Q: What surface of the target does this binder cover?

A: The target is a rhodanese-like domain-containing protein from Eubacteriales. The 68-residue minibinder covers a helix with exposed methionines, plus neighboring loops bearing charged and aromatic side chains. All structures and effects here come from computer modelling, not measurement.

Q: These are the starting sequences.

Target: MTGYRQTLYATISFQELEQWMDQEVPMKIIDLRDASSYAASHFTGAINLPYEEMDDWLTDLPWGETLVFYCSRGSTSMMVCNRLSTAGYMVVNVAGGYTFYKGRYTERMND

Binder: DLDRLIPEYIHQQLDVSDDPRAAFENVRDAYLEQYGLSREDSRTDPEISRDVEILYLLFEDIRAERAQ

The predicted pose of the binder on its target:
Amino acid sequence: MTGYRQTLYATISFQELEQWMDQEVPMKIIDLRDASSYAASHFTGAINLPYEEMDDWLTDLPWGETLVFYCSRGSTSMMVCNRLSTAGYMVVNVAGGYTFYKGRYTERMND
Amino acid sequence: DLDRLIPEYIHQQLDVSDDPRAAFENVRDAYLEQYGLSREDSRTDPEISRDVEILYLLFEDIRAERAQ
């Protein structure tokens, strides 16, 4: 990959993601954490695709959509975004991880 | 709360270091510092240890990409 110092994906904050939600930006938000963490609390509208199951869900990811990834503390989403952007997906990494998110876009399963 | 751009820092460390192990250790320390975490946390907390392991995978992917 030429130009590897210029990543092929953007990194945003959760505050910026809130702005995208307010503006109804078309996107698919993906929570890479395990199912129990997702069930307890996750970003509004996020679907759960646990990193440990990536081999199972990778081929089902839609082309042509903006895919927004977050995890617990940012390491997993950086790695996933690096790999997926190299494969040609349109991906966005949310920095910092959900662990520290205290904003208004929260939900839990069965709420 | 602005996160350091870890992938850019990986490139910077690989640009200036002849020792990939030392380069990763600097990246690991920068990552941990962003969250107020210590090396002790990465040794004793399984979740932090896993985060550091995943960071290592990213480091090696970038390093391999640079070698091509």

Can I order E47Q+L57F without worrying about losing binding?

A: No, binding is predicted to drop. Both sites lie in the binder's fourth helix. Glu47 forms a salt bridge with target Arg73, which neutral glutamine only brushes. Leu57 grazes target Tyr51, Met79 and Arg83, while phenylalanine finds no lasting contact. The lost charge is a plausible cause, but the replacements are not separated.

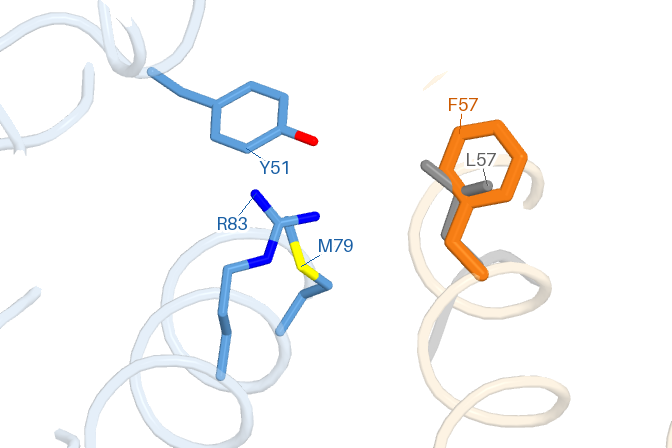
L57F near target Tyr51, Met79 and Arg83, with the old side chain gray, the new one orange and target residues blue. These views use one predicted model apiece and draw its polar contacts as dashes; the discussion ignores those that don't recur across predictions.

Q: Would you expect E47L to help the binder engage the target?

A: No, it should hinder engagement greatly. Leucine cannot pair with target Arg73 and hardly reaches it. Binder Asp51 also loses its backbone hydrogen bond with target Ser75. This single replacement suggests that the negative charge at 47 matters.

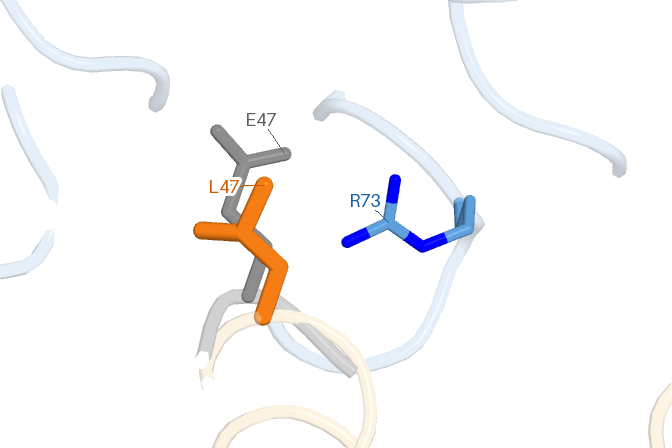
E47L beside target Arg73.

Q: Is Y35N+I48E a downgrade from the working design?

A: Yes, a large predicted downgrade. Tyr35, in the binder's second helix, hydrogen-bonds to the backbone of target Arg73 and rests against Gly96 and Phe100; the smaller asparagine just skims Arg73. Glu48 trades isoleucine's packing against Arg73 for a salt bridge, while binder Tyr31 loses its hydrogen bond there. An extra charge pair apparently cannot offset these losses.

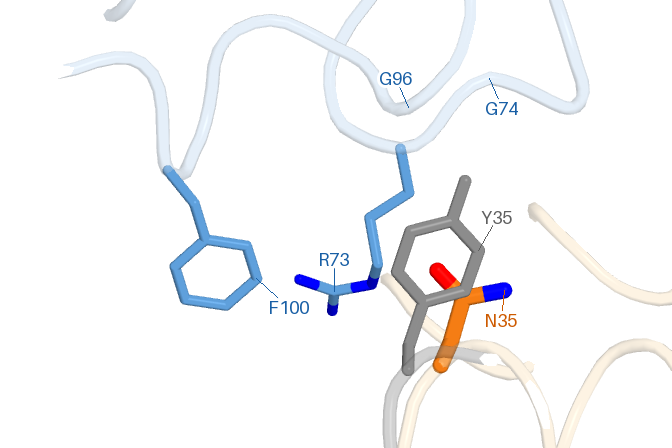
Y35N with target Arg73, Gly96 and Phe100.

Q: Any binding penalty from D3E?

A: None predicted, and no bonus either. Asp3, in the binder's opening loop, touches target Ala95 and hydrogen-bonds to the Gly96 backbone. The longer glutamate gives up Ala95 but keeps the bond, which may be enough. The working design keeps Asp3.

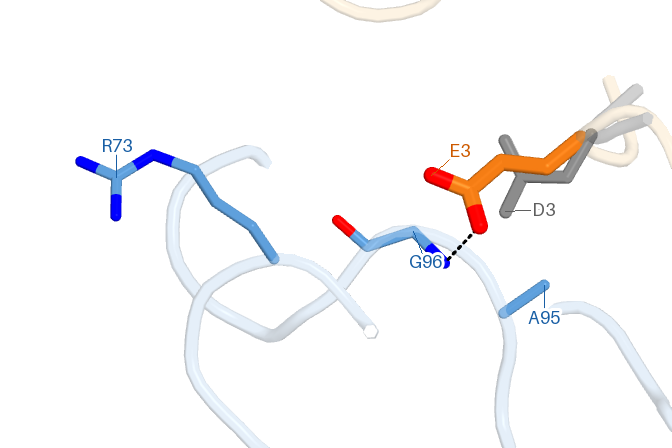
D3E near target Ala95 and Gly96.

Q: Is the binder worse after Y31D+Y35W?

A: Yes, it is predicted to bind far worse, and the model cannot place it reliably. Binder Tyr31 lies against target Ser75 and Met78 and, like Tyr35, hydrogen-bonds to the Arg73 backbone. Aspartate lacks the ring and reach for that role, and tryptophan may crowd the loop. Either could be responsible.

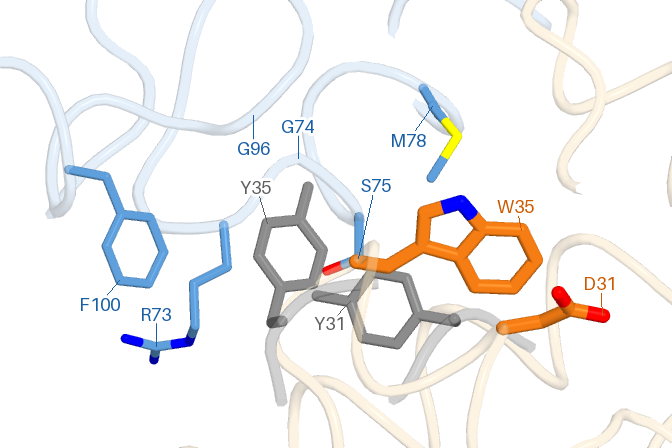
Y31D+Y35W laid onto the earlier design's pose, with target Arg73, Ser75, Met78 and Phe100.

Q: Can I safely order D1Q+D3N?

A: No, predicted binding drops. Binder position 1 has no stable target contact with either side chain, and Asn3 loses aspartate's hold on target Ala95 and Gly96. A carboxylate may accept that backbone hydrogen bond better than an amide, though the pair also removes negative charge at position 1.

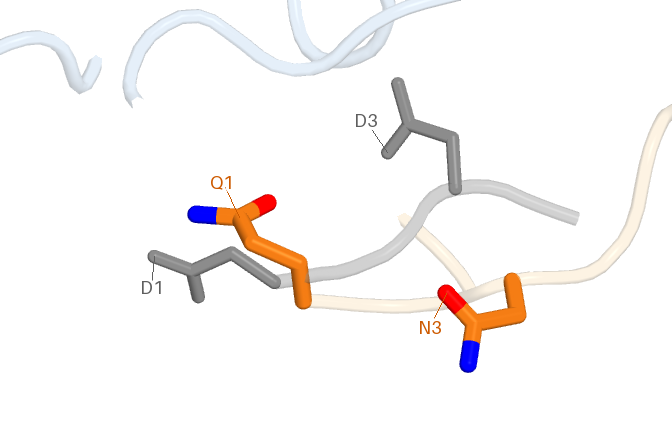
D1Q+D3N, with the old binder laid onto the new pose and no target residue close enough to draw.

Q: Would you expect D51S to help?

A: No, it should hinder engagement. In the binder's fourth helix, Asp51 packs against target Arg73, forms a salt bridge with it and hydrogen-bonds to Ser75. Serine retains only a backbone hydrogen bond with Ser75. Binder Glu47 and Tyr35 lose their bonds to Arg73 too, suggesting that Asp51 helps position the arginine for its other partners.

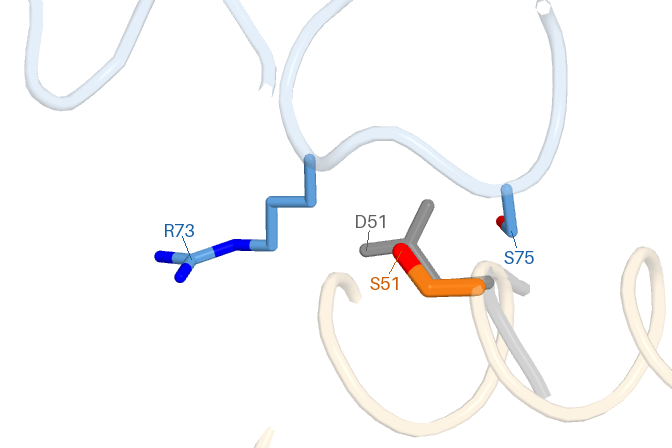
D51S with target Arg73 and Ser75.

Q: Should I54V+E65Q be considered a downgrade?

A: No, the model sees essentially a lateral move. Binder Ile54 sits against target Tyr51, Ser75, Thr76 and Met79, and the shorter valine keeps all but Tyr51. Farther along the helix, Gln65 loses glutamate's hydrogen bond to target Asn82, only grazing it and Thr86. These losses seem tolerable, but the pair is not carried forward.

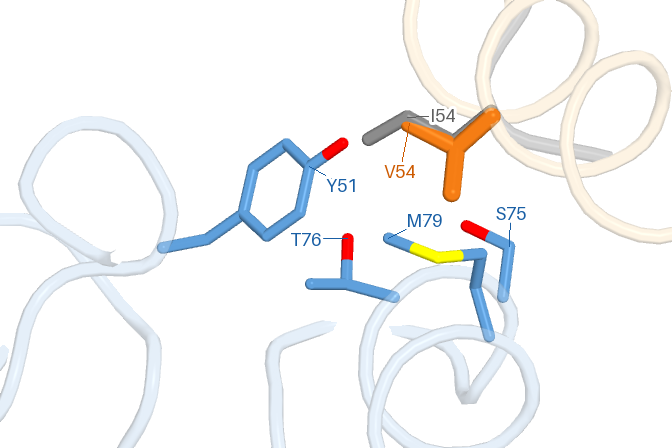
I54V among target Tyr51, Ser75, Thr76 and Met79.

Q: Any penalty from Y31I+R66S?

A: Yes, a large predicted penalty, with no trustworthy bound arrangement. Isoleucine keeps position 31 hydrophobic but has neither a ring nor a hydroxyl for the target's Arg73 backbone. Ser66 removes a binder arginine that touches target Tyr4 but sits near the like-charged Arg5. Losing Tyr31 is a likely cause, though it is not isolated here.

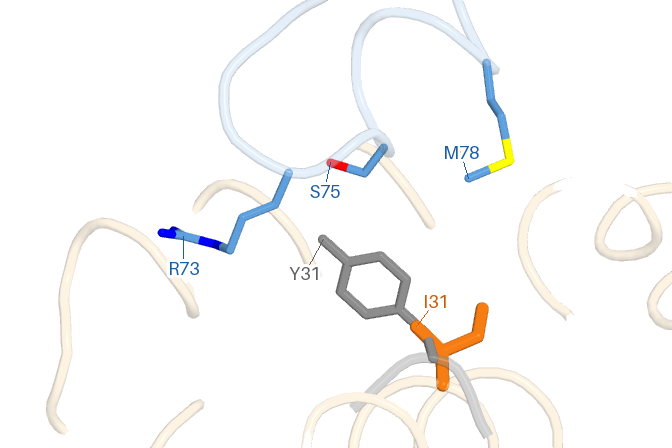
Y31I with target Arg73, Ser75 and Met78.

Q: Does the binder fare worse with I54V+L57K than the working design does?

A: No, it is predicted to bind better, and this becomes the working design. Val54 touches target Thr76 and Met79 but no longer Tyr51 or Ser75. Lys57 lightly meets Tyr51 and Met79, without leucine's slight contact with Arg83, and binder Asp51 loses a hydrogen bond to Ser75. These contacts do not explain the gain. Lysine may suit a partly exposed site, but neither replacement appears alone.

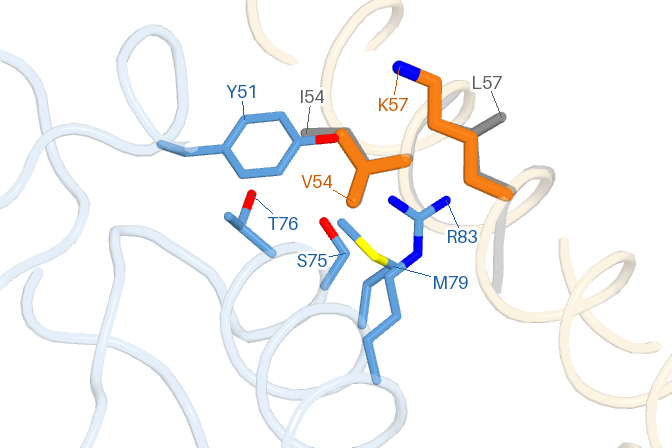
I54V+L57K with target Tyr51, Thr76, Met79 and Arg83.

Q: Can I order D3V+I48Q without risking binding?

A: No, binding likely drops sharply, and the modelled placement becomes uncertain. Val3 has no side-chain acceptor for the target's Gly96 backbone, while Gln48 puts a polar group where isoleucine packs against Arg73. The loss cannot be assigned to either one.

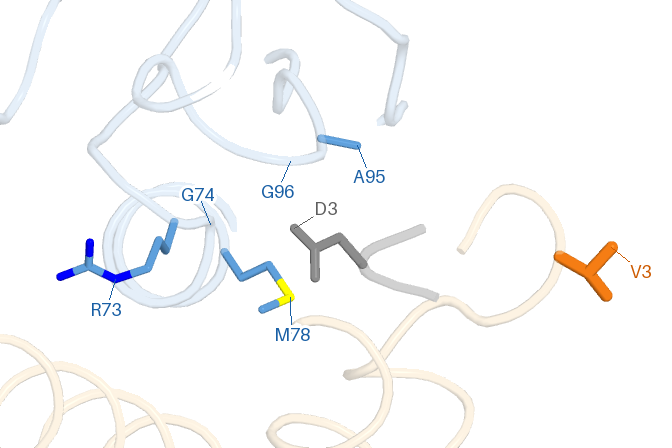
D3V laid onto the earlier design's pose, near target Ala95 and Gly96.

Q: Would you expect D3E+I6V to improve engagement?

A: No, it should hinder it. Glu3 keeps the Gly96 hydrogen bond and Ala95 contact, and also reaches target Gly74 and Met78. Val6, in the binder's first helix, still touches Met78, so no lost contact accounts for the drop. Since D3E alone is neutral in the starting design, a looser fit from the smaller valine is one possible reason.

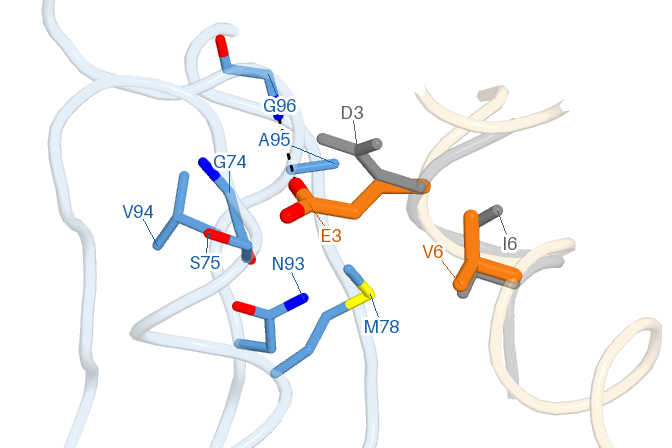
D3E+I6V with target Gly74, Met78, Ala95 and Gly96.

Q: Is E65Q by itself a downgrade?

A: No, it is predicted to be about level. Binder Glu65 hydrogen-bonds to target Asn82, whereas glutamine bonds to Thr86, a turn farther along the same helix. Charge seems unnecessary at this edge of the interface. The working design keeps Glu65.

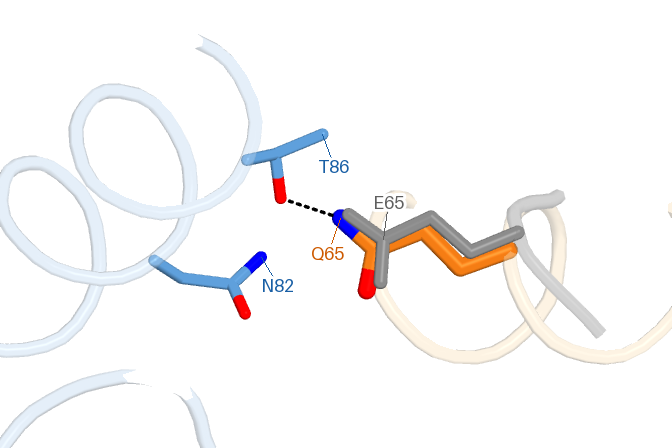
E65Q beside target Asn82 and Thr86.

Q: Does L58W carry a binding penalty?

A: Yes, a large one in the model, which no longer settles on a dependable complex. Binder Leu58 nestles against target Met78, Met79 and Asn82. Tryptophan is also hydrophobic, but its broad, rigid ring is probably too big for the space between the helices.

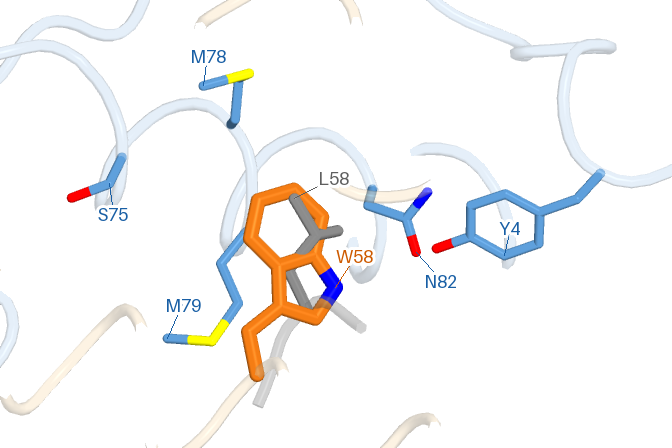
L58W against target Met78, Met79 and Asn82.

Q: Is the binder worse after Y31T?

A: Yes, it is expected to bind far worse, and its placement is again uncertain. In the working design, Tyr31 hydrogen-bonds to the target's Arg73 backbone and lies against Ser75. Threonine has a hydroxyl, but presumably too close to the binder's backbone to span that gap. With the aspartate and isoleucine mutants, this points to a need for tyrosine's ring and reach.

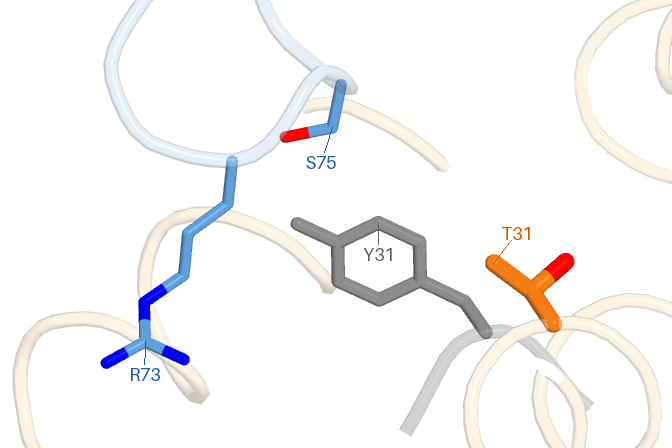
Y31T with target Arg73 and Ser75.

Q: Can I order Y35L without worrying about losing binding?

A: Yes, binding is predicted to improve, and Y35L joins the working design. Tyr35 hydrogen-bonds to the backbone of target Arg73 and Gly96 and contacts Arg73 and Phe100. Leucine forgoes those bonds and Phe100, packing against Arg73 and Gly96. Binder Asp51 regains its side-chain hydrogen bond to Ser75 in place of a backbone one, and Val54 shifts from Thr76 to Ser75. A medium-sized nonpolar side chain may let this region seat better, which would also fit the poor showing of the mutants containing Asn35 or Trp35.

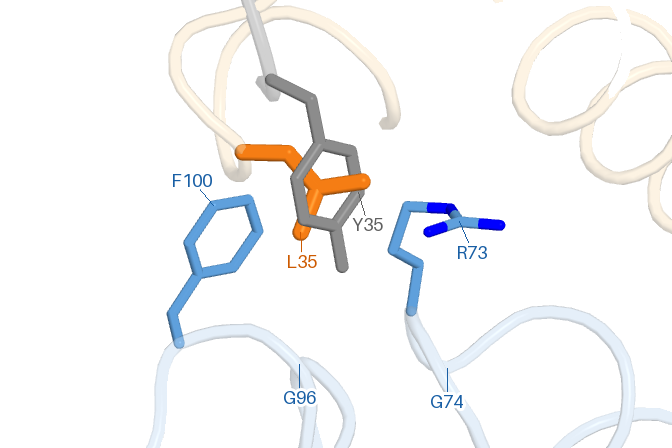
Y35L with target Arg73, Gly96 and Phe100.

Q: Which design is best overall?

A: The one carrying Y35L+I54V+L57K. Its predicted binding is far better than that of the starting design, and its interface is modelled with confidence.

Final binder: DLDRLIPEYIHQQLDVSDDPRAAFENVRDAYLEQLGLSREDSRTDPEISRDVEVLYKLFEDIRAERAQ

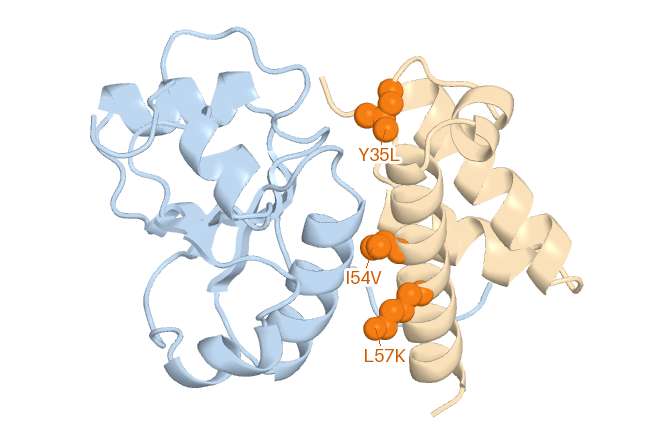
The whole final complex, with the target pale blue, the binder pale orange and the side chains that differ from the start as orange spheres.

Q: What does this target want from a binder?

A: The predictions favor surrounding target Arg73 with acids at binder positions 47 and 51, a tyrosine at 31 that reaches its backbone, and nonpolar packing from Leu35 and probably Ile48. Against the target's Met78 and Met79, they favor modestly sized hydrophobic residues such as Leu58, Val54 and Ile6, with Lys57 alongside, though Val54 and Lys57 are supported only as a pair.

Position 65 accepts glutamate or glutamine. An acid looks safest at 3, although in the final model it is binder Leu2 that contacts target Ala95. The predictions argue against neutralizing the acids facing Arg73, shortening Tyr31 or putting a bulky ring at 58.